Interviewer: How does a small protein grip a surface crowded with both positive and negative charges, with exposed backbone and a few greasy patches between them? That is the problem this site on pseudouridine synthase poses for a 93-residue minibinder.

Target: MEEKSDEEWILDLQDIADYQFGKGAGEGLFTGDIRIERSRTGRARQIHSEDEYIATHTKGGRLSLGIEGGKRLRKSLEFPAYRVRVGEESEIYVREGKNAFAKFVIDVDPNIRPKDEVMVVGENDCLLAVGRAKMSADAMLDFNRGVAVKVREGQLE

Starting binder: QNESPNIMLSREGDTLKIRIDDDDEEMEFIVDVKNMTVIHDGKEIPLKNLEKHLLRRLRTAVSNILFDGFDVSEIEKELLKKLLEFLKKELSQ

Predicted starting complex, target first:
């Protein structure tokens, strides 16, 4: 039984990204000098590009992003796709890795559902963090309470 | 809850064990806060030498423990604050 090559995995990961985030996401995320770390079963698990961590191919079959992955995705998708935008007052806390709370959300991609991988952005669509949505877009805008996005990684830069 | 379903903490002396269970991915950090070393994936290295995205993941976990209602002892809180300050310094460079 032949193992899937790195080249075959890159194509599959691009398809996964396109299904998860939309057209253009795969090319945006998985370009450049790609390095794949595999699981014990040969499955692509962690992906680096240009020596930067981009994403994890989770056991559930979806992608979770690091900050560099978020930067690439933000360039590949027009605002507001997969964005949760927070007000200026909360930006520093989100950059430090604290969760994004619903009461600070001021704009959001209306198609976001719970468990979606999302980009938390600030003024001018600047990337603050990446993480997982904990509620729908409608709930984020309607509620004064609760975690809107569980932040995985924030960036101070 | 006393801990997030995705983050668990335990302590032995000056060592914190932090386990992150995020959407089918598990990772574990054993941090010696006195010496600022970490065991991750079976390797013991200086904490500052940990890959940057892992430092960010650890900073996120520590922030959540400190500020999201975890029931931590005063000793644990002190160690977590020292760790957080170290991580902020390393990542701001």
């Amino acid at each position: 039984m032949e193992e899937k090559s790195d080249e075959e995995w890159i194509l599959d990961l691009q398809d996964i990204a396109d299904y998860q985030f939309g057209k253009g996401a795969g090319e945006g995320l998985f370009t450049g000098d790609i390095r794949i770390e595999r699981s014990r079963t040969g499955r692509a698990r962690q992906i680096h590009s240009e020596d930067e961590y981009i994403a994890t191919h989770t056991k559930g079959g979806r992608l979770s992003l690091g900050i560099e992955g978020g930067k690439r995705l933000r360039k590949s998708l027009e605002f507001p796709a997969y964005r949760v935008r927070v007000g200026e007052e909360s930006e520093i806390y989100v950059r430090e890795g604290k969760n994004a709370f619903a009461k600070f959300v001021i704009d959001v991609d209306p198609n976001i559902r719970p468990k979606d991988e999302v980009m938390v952005v600030g003024e001018n669509d600047c990337l603050l963090a990446v993480g997982r949505a904990k509620m729908s877009a409608d709930a984020m805008l309607d509620f004064n309470r609760g975690v809107a996005v569980k932040v995985r990684e924030g960036q101070l830069e | 809850q006393n801990e997030s379903p995705n983050i668990m903490l335990s302590r032995e002396g000056d060592t914190l064990k932090i386990r992150i269970d995020d959407d089918d991915e598990e990772m574990e950090f054993i941090v010696d806060v006195k010496n600022m070393t970490v065991i991750h994936d079976g390797k013991e290295i200086p904490l500052k030498n940990l890959e940057k995205h892992l430092l960010r993941r650890l900073r996120t976990a520590v922030s959540n423990i400190l500020f999201d209602g975890f029931d931590v002892s005063e000793i644990e809180k002190e160690l977590l604050k020292k760790l957080l300050e170290f991580l902020k310094k390393e990542l701001s460079q």

Designer: The starting design meets target arginines with acidic side chains and lays its first helix across the site. Every structure and binding outcome here is computed, and none comes from measurement.

Interviewer: The first round mutates the binder with tyrosine in place of Asp24, serine in place of Glu25 and tryptophan in place of His53. What happens?

Designer: Predicted affinity is lower, and no reliable pose emerges. Glu25, on the third strand, pairs with target Arg45 and hydrogen-bonds to target Gln46. Serine is probably too short for that, though the bulky newcomers could also matter.

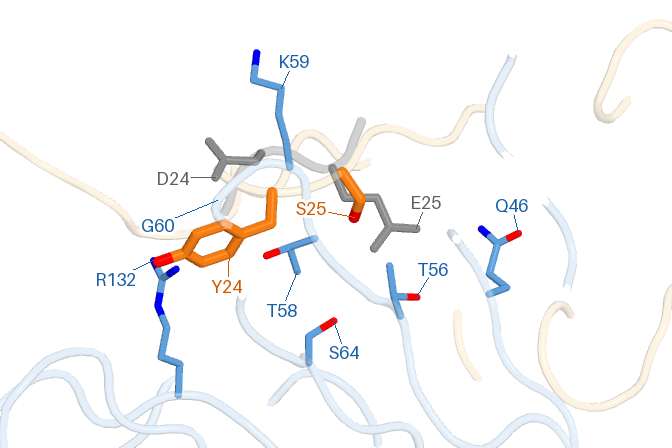
Tyr24 and Ser25 replace Asp24 and Glu25 near target Gln46, Thr56 and Lys59, with old side chains gray, new ones orange and target residues blue. Here and below, any dashes link polar atoms that lie close in one sampled model; the discussion ignores those that don't recur across predictions.

Interviewer: What about leucine in place of Arg57, lysine in place of Arg59 and alanine in place of Ser92?

Designer: This scores below the incumbent, still the starting design, and its placement is uncertain. The helical arginines touch the target at Arg152 and Glu153, and at Gly154 and Leu156, respectively. Either loss might count, whereas Ser92 has no lasting contact.

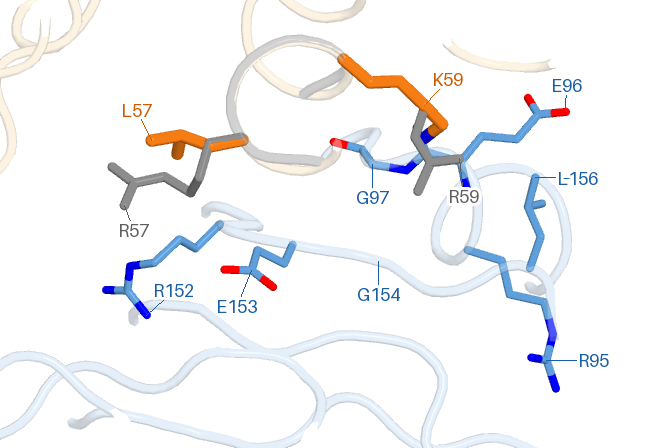
Leu57 and Lys59, overlaid on the earlier pose, near target Arg152, Glu153 and Leu156.

Interviewer: And lysine in place of Asp23, with isoleucine in place of Glu25?

Designer: Predicted binding is weaker, without a dependable pose. These acids form salt bridges with target Arg132 and Arg45. Both mutations remove negative charge, and lysine may add repulsion.

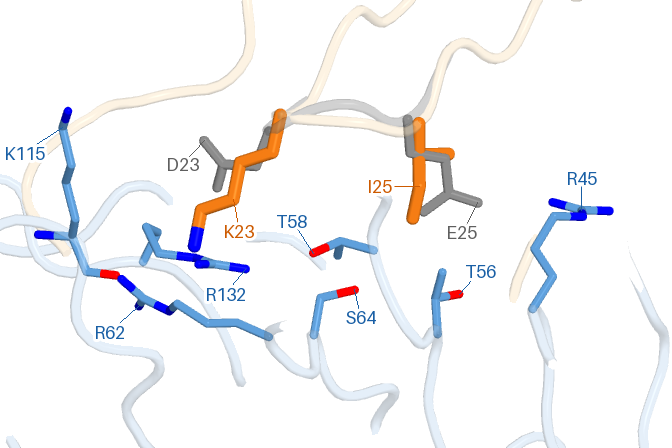
Lys23 and Ile25, overlaid on the earlier pose, near target Arg132 and Arg45.

Interviewer: Suppose we put serine in place of Arg57 and aspartate in place of Asn64?

Designer: The variant is predicted to bind more weakly, and its position is unresolved. Arg57 sits near the like charge of target Arg152, but also lies against that residue and target Glu153, packing that serine probably cannot supply. Asn64 only grazes target Asn99.

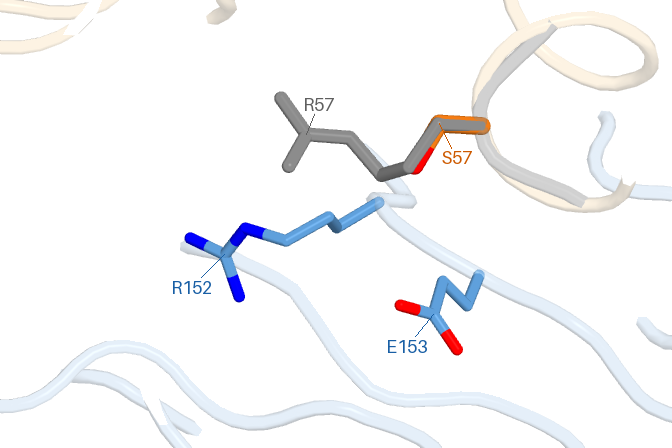
Ser57 in place of Arg57, overlaid on the earlier pose, beside target Arg152 and Glu153.

Interviewer: How about tryptophan in place of Asp22 and tyrosine in place of His53?

Designer: Predicted affinity is lower, with no trustworthy pose. Tryptophan cannot make Asp22's salt bridge to target Arg152, and a larger ring may fit poorly where binder His53 rests on target Tyr53.

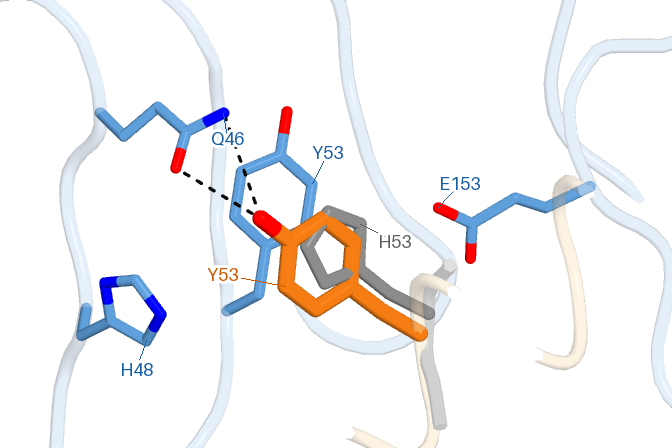
Binder Tyr53 in place of His53, near target His48 and Tyr53.

Interviewer: What follows from glycine in place of Phe67 and isoleucine in place of Lys88?

Designer: Predicted binding is stronger, so both mutations enter the incumbent. Phe67's packing against target Lys98 disappears, as does Lys88's salt bridge from the second helix to target Glu96, and neither replacement makes a steady contact. However, binder Asp22 gains a salt bridge to target Lys150, and binder Asn64 a hydrogen bond to the backbone of target Gly97. Perhaps the binder settles differently.

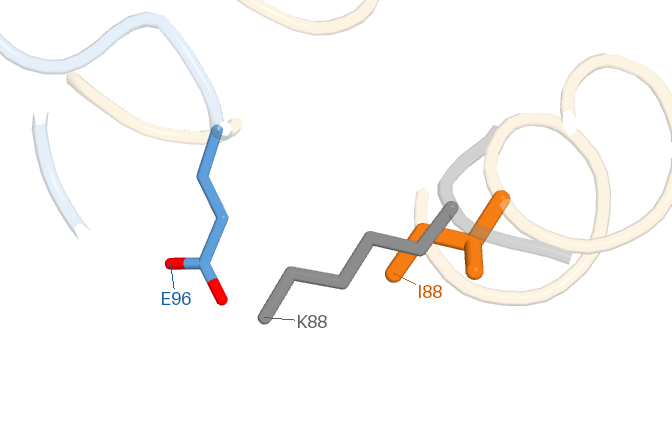
Ile88 in place of Lys88, near target Glu96.

Interviewer: Now tyrosine in place of Glu51 and leucine in place of Asn64?

Designer: The variant scores far below the incumbent and cannot be placed confidently. Leucine's side chain cannot make Asn64's new hydrogen bond, and tyrosine may disrupt the one from loop residue Glu51 to target His48.

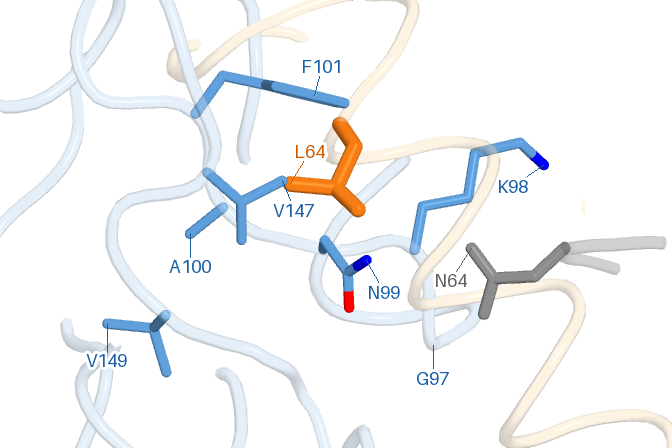
Leu64 in place of Asn64, overlaid on the earlier pose, near target Gly97, Lys98 and Asn99.

Interviewer: And valine in place of Asn2, with tyrosine in place of Asp22?

Designer: Predicted affinity is much lower, and the pose is unreliable. Asn2 has no regular partner, while Asp22, on the second strand, now bridges target Lys150 and Arg152. Losing that charge is the likelier cause.

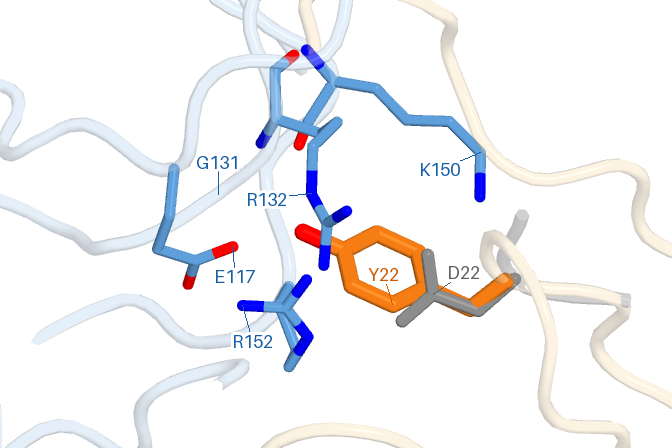
Tyr22 in place of Asp22, overlaid on the earlier pose, near target Lys150 and Arg152.

Interviewer: Take phenylalanine in place of His40, methionine in place of Arg59 and serine in place of Thr60. What changes?

Designer: The modelled interface improves greatly, and all three join the incumbent. Met59 gives up arginine's hydrogen bond to the backbone of target Gly154 but nestles against target Glu96 and Leu156, plausibly suiting their nonpolar carbons. Thr60 bonds to the backbone of target Arg152, whereas the smaller Ser60 reaches that of target Gly97 and Val151. Phe40 makes no steady contact, but no mutation can be credited alone.

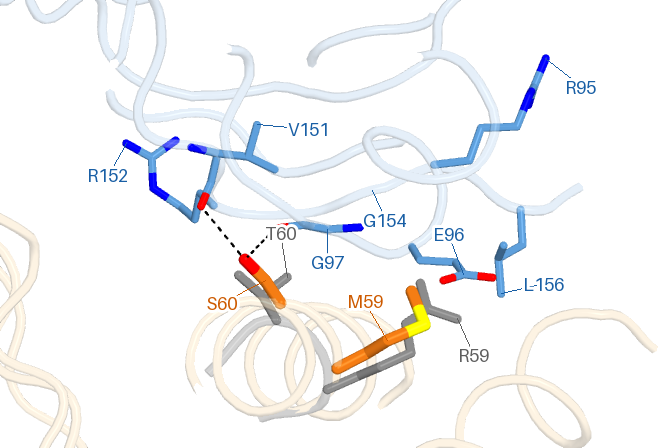
Met59 and Ser60 in place of Arg59 and Thr60, near target Glu96, Gly97, Val151 and Leu156.

Interviewer: What of glutamate in place of Asp23, glutamine in place of Arg57 and alanine in place of Ser60?

Designer: Predicted binding is far weaker, with no convincing pose. Alanine lacks Ser60's hydrogen-bonding hydroxyl. Glutamate keeps the charge that Asp23 offers target Arg132, though its extra length may misplace it.

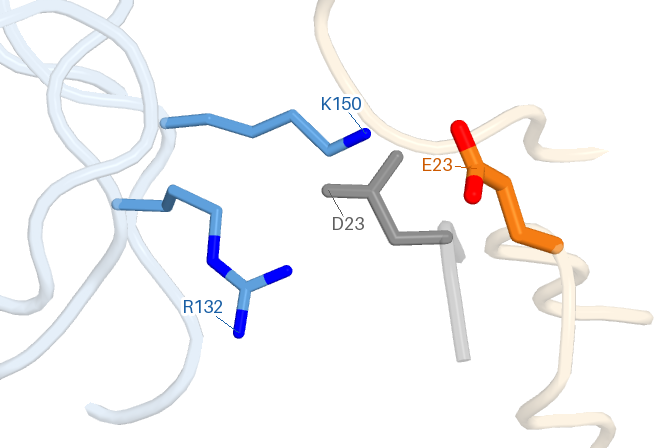
Glu23 in place of Asp23, overlaid on the earlier pose, near target Arg132 and Lys150.

Interviewer: And glutamine in place of Arg57 again, with tyrosine in place of Phe86?

Designer: It scores below the incumbent. Gln57 preserves the packing, removes the like charge and hydrogen-bonds to target Glu153, while position 86 makes no stable contact. Binder Asp22 and Glu25 gain salt bridges, but Glu25 loses a hydrogen bond to target Thr56, and binder Glu51 its packing on target His48. These exchanges don't clearly explain the decline. Since a pose survives here, the previous round's larger drop probably involves Glu23 or Ala60.

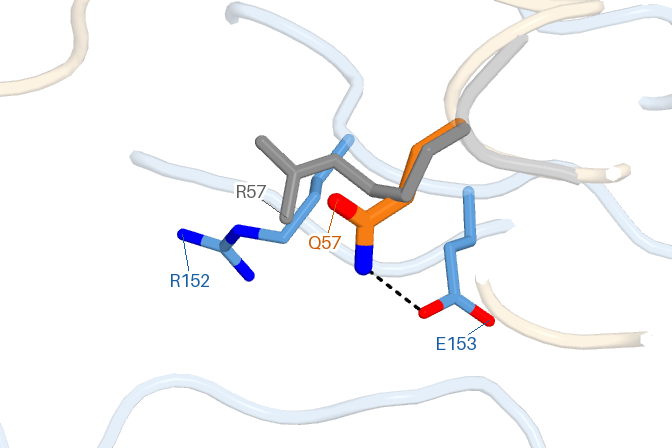
Gln57 in place of Arg57, beside target Arg152 and Glu153.

Interviewer: How do tyrosine in place of Ser4, glutamine in place of Met59 and glutamate in place of Ser60 fare?

Designer: Predicted affinity is far lower, and the placement is doubtful. Glutamine makes Met59's contact with target Leu156 more polar, and glutamate likely crowds the backbone that Ser60 touches. Ser4 has no steady partner.

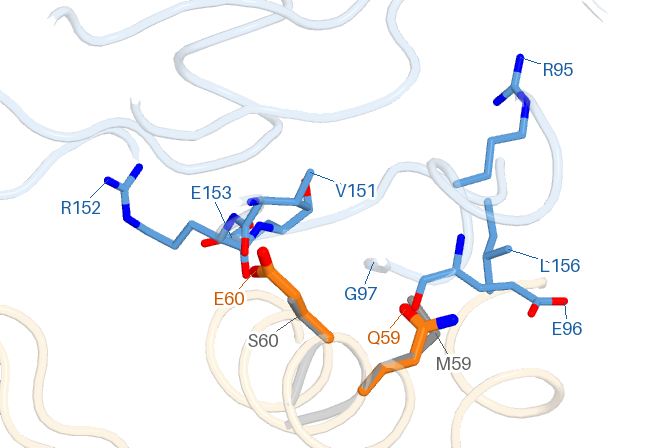
Gln59 and Glu60, overlaid on the earlier pose, near target Glu96, Gly97 and Leu156.

Interviewer: What about arginine in place of Met59, glycine in place of Ser63 and glutamine in place of Asn64?

Designer: The design is predicted to bind much more weakly, with no settled pose. Ser63 and Asn64 hydrogen-bond to the target backbone at Glu96, Gly97 and Asn99. Glycine removes a hydroxyl and glutamine shifts an amide, probably upsetting that fit. Arginine at 59 allows a pose in earlier designs, so it may not be the main cause.

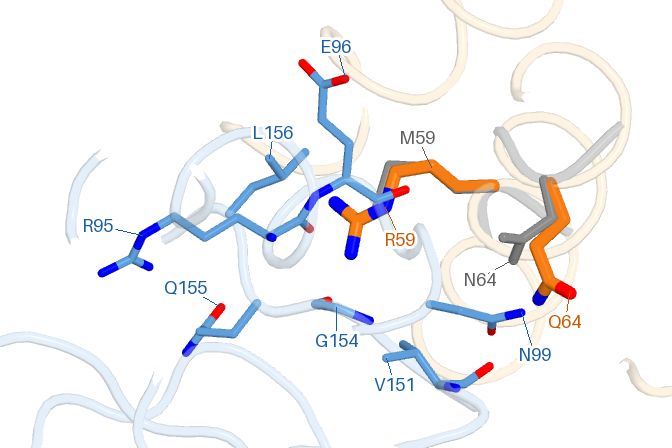
Arg59 and Gln64, overlaid on the earlier pose, near target Glu96, Asn99 and Leu156.

Interviewer: Consider asparagine in place of Asp24, isoleucine in place of Glu25 and tyrosine in place of Arg57.

Designer: The modelled interface deteriorates sharply. Asn24 merely touches target Lys59, losing aspartate's bonds to target Thr58 and Arg132. Ile25 still meets target Thr56 but cannot hydrogen-bond to it or to target Ser64. Tyr57 keeps target Arg152 and loses Glu153. Packing alone seems a poor substitute for polar bonds here.

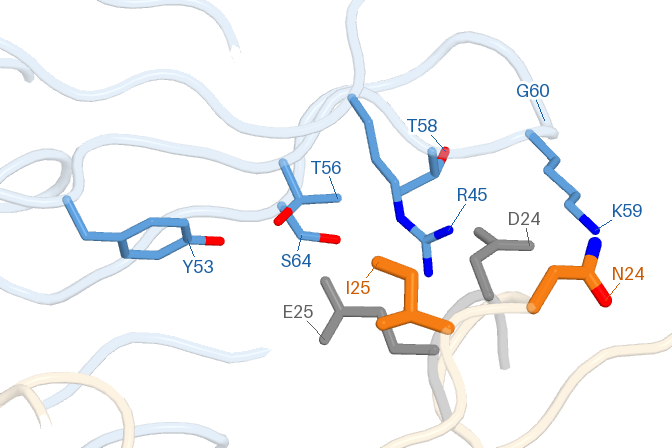
Asn24 and Ile25 in place of Asp24 and Glu25, near target Thr56, Thr58 and Lys59.

Interviewer: And asparagine in place of Gln1, proline in place of Glu51 and lysine in place of Ile88?

Designer: Predicted binding is weaker. Ile88 by now lies against target Glu96 and Leu156; lysine keeps both contacts and restores the salt bridge. Binder Arg57 gains contacts too. But Pro51 loses target His48, which may outweigh those gains, while Asn1 gives up only a glancing touch.

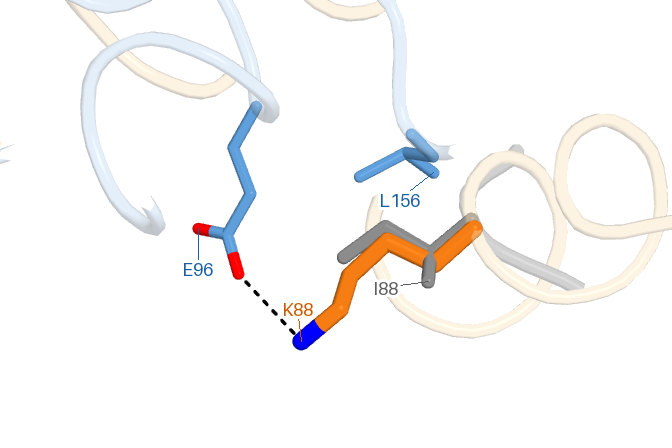
Lys88 in place of Ile88, beside target Glu96 and Leu156.

Interviewer: What happens with tyrosine in place of Asp24, tyrosine in place of Lys52 and arginine in place of Met59?

Designer: It scores far below the incumbent and has no credible pose. The tyrosines cannot form the salt bridges of Asp24 to target Arg132 and Lys52 to target Glu157, and arginine may disturb methionine's packing.

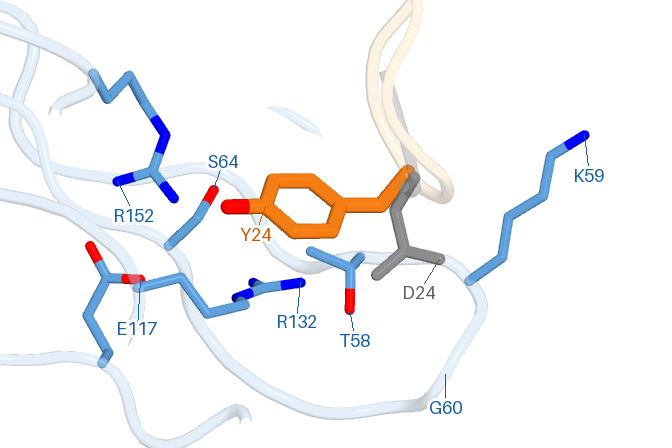
Tyr24 in place of Asp24, overlaid on the earlier pose, near target Thr58 and Arg132.

Interviewer: Which design comes out best?

Designer: The one carrying Phe40, Met59, Ser60, Gly67 and Ile88. Its predicted affinity is far higher than the starting design's, and its interface is confidently modelled.

Its sequence: QNESPNIMLSREGDTLKIRIDDDDEEMEFIVDVKNMTVIFDGKEIPLKNLEKHLLRRLMSAVSNILGDGFDVSEIEKELLKKLLEFLIKELSQ

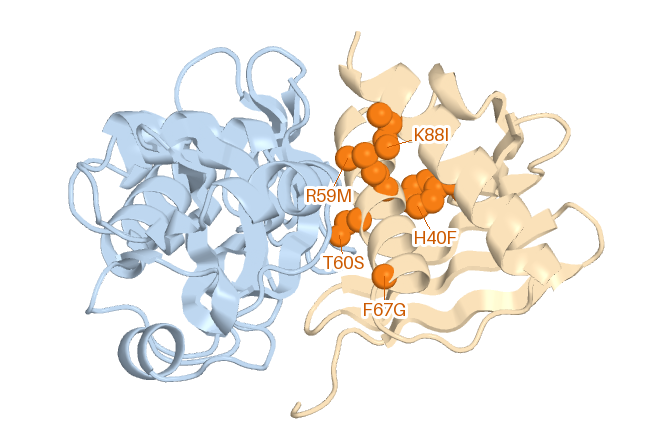
The whole final complex, with the target pale blue, the binder pale orange and side chains that differ from the start as orange spheres.

Interviewer: So what does this target want?

Designer: The predictions favor acids at binder positions 22 to 25, facing target Lys150, Arg132, Thr58 and Thr56, and glutamate at 51 for target His48. On the first helix, they favor keeping Lys52, Arg56 and Arg57 near target Glu157 and Glu153, and histidine at 53 against target Tyr53. Small polar side chains, Ser60, Ser63 and Asn64, bond to exposed target backbone, while hydrophobic Met59 and Ile88 cover target Glu96 and Leu156.

Because the mutations come in groups, these preferences are inferences. The predictions argue against neutralizing the acidic stretch, putting bulky rings on polar contacts, enlarging the backbone-bonding residues or assuming that an extra salt bridge guarantees a gain.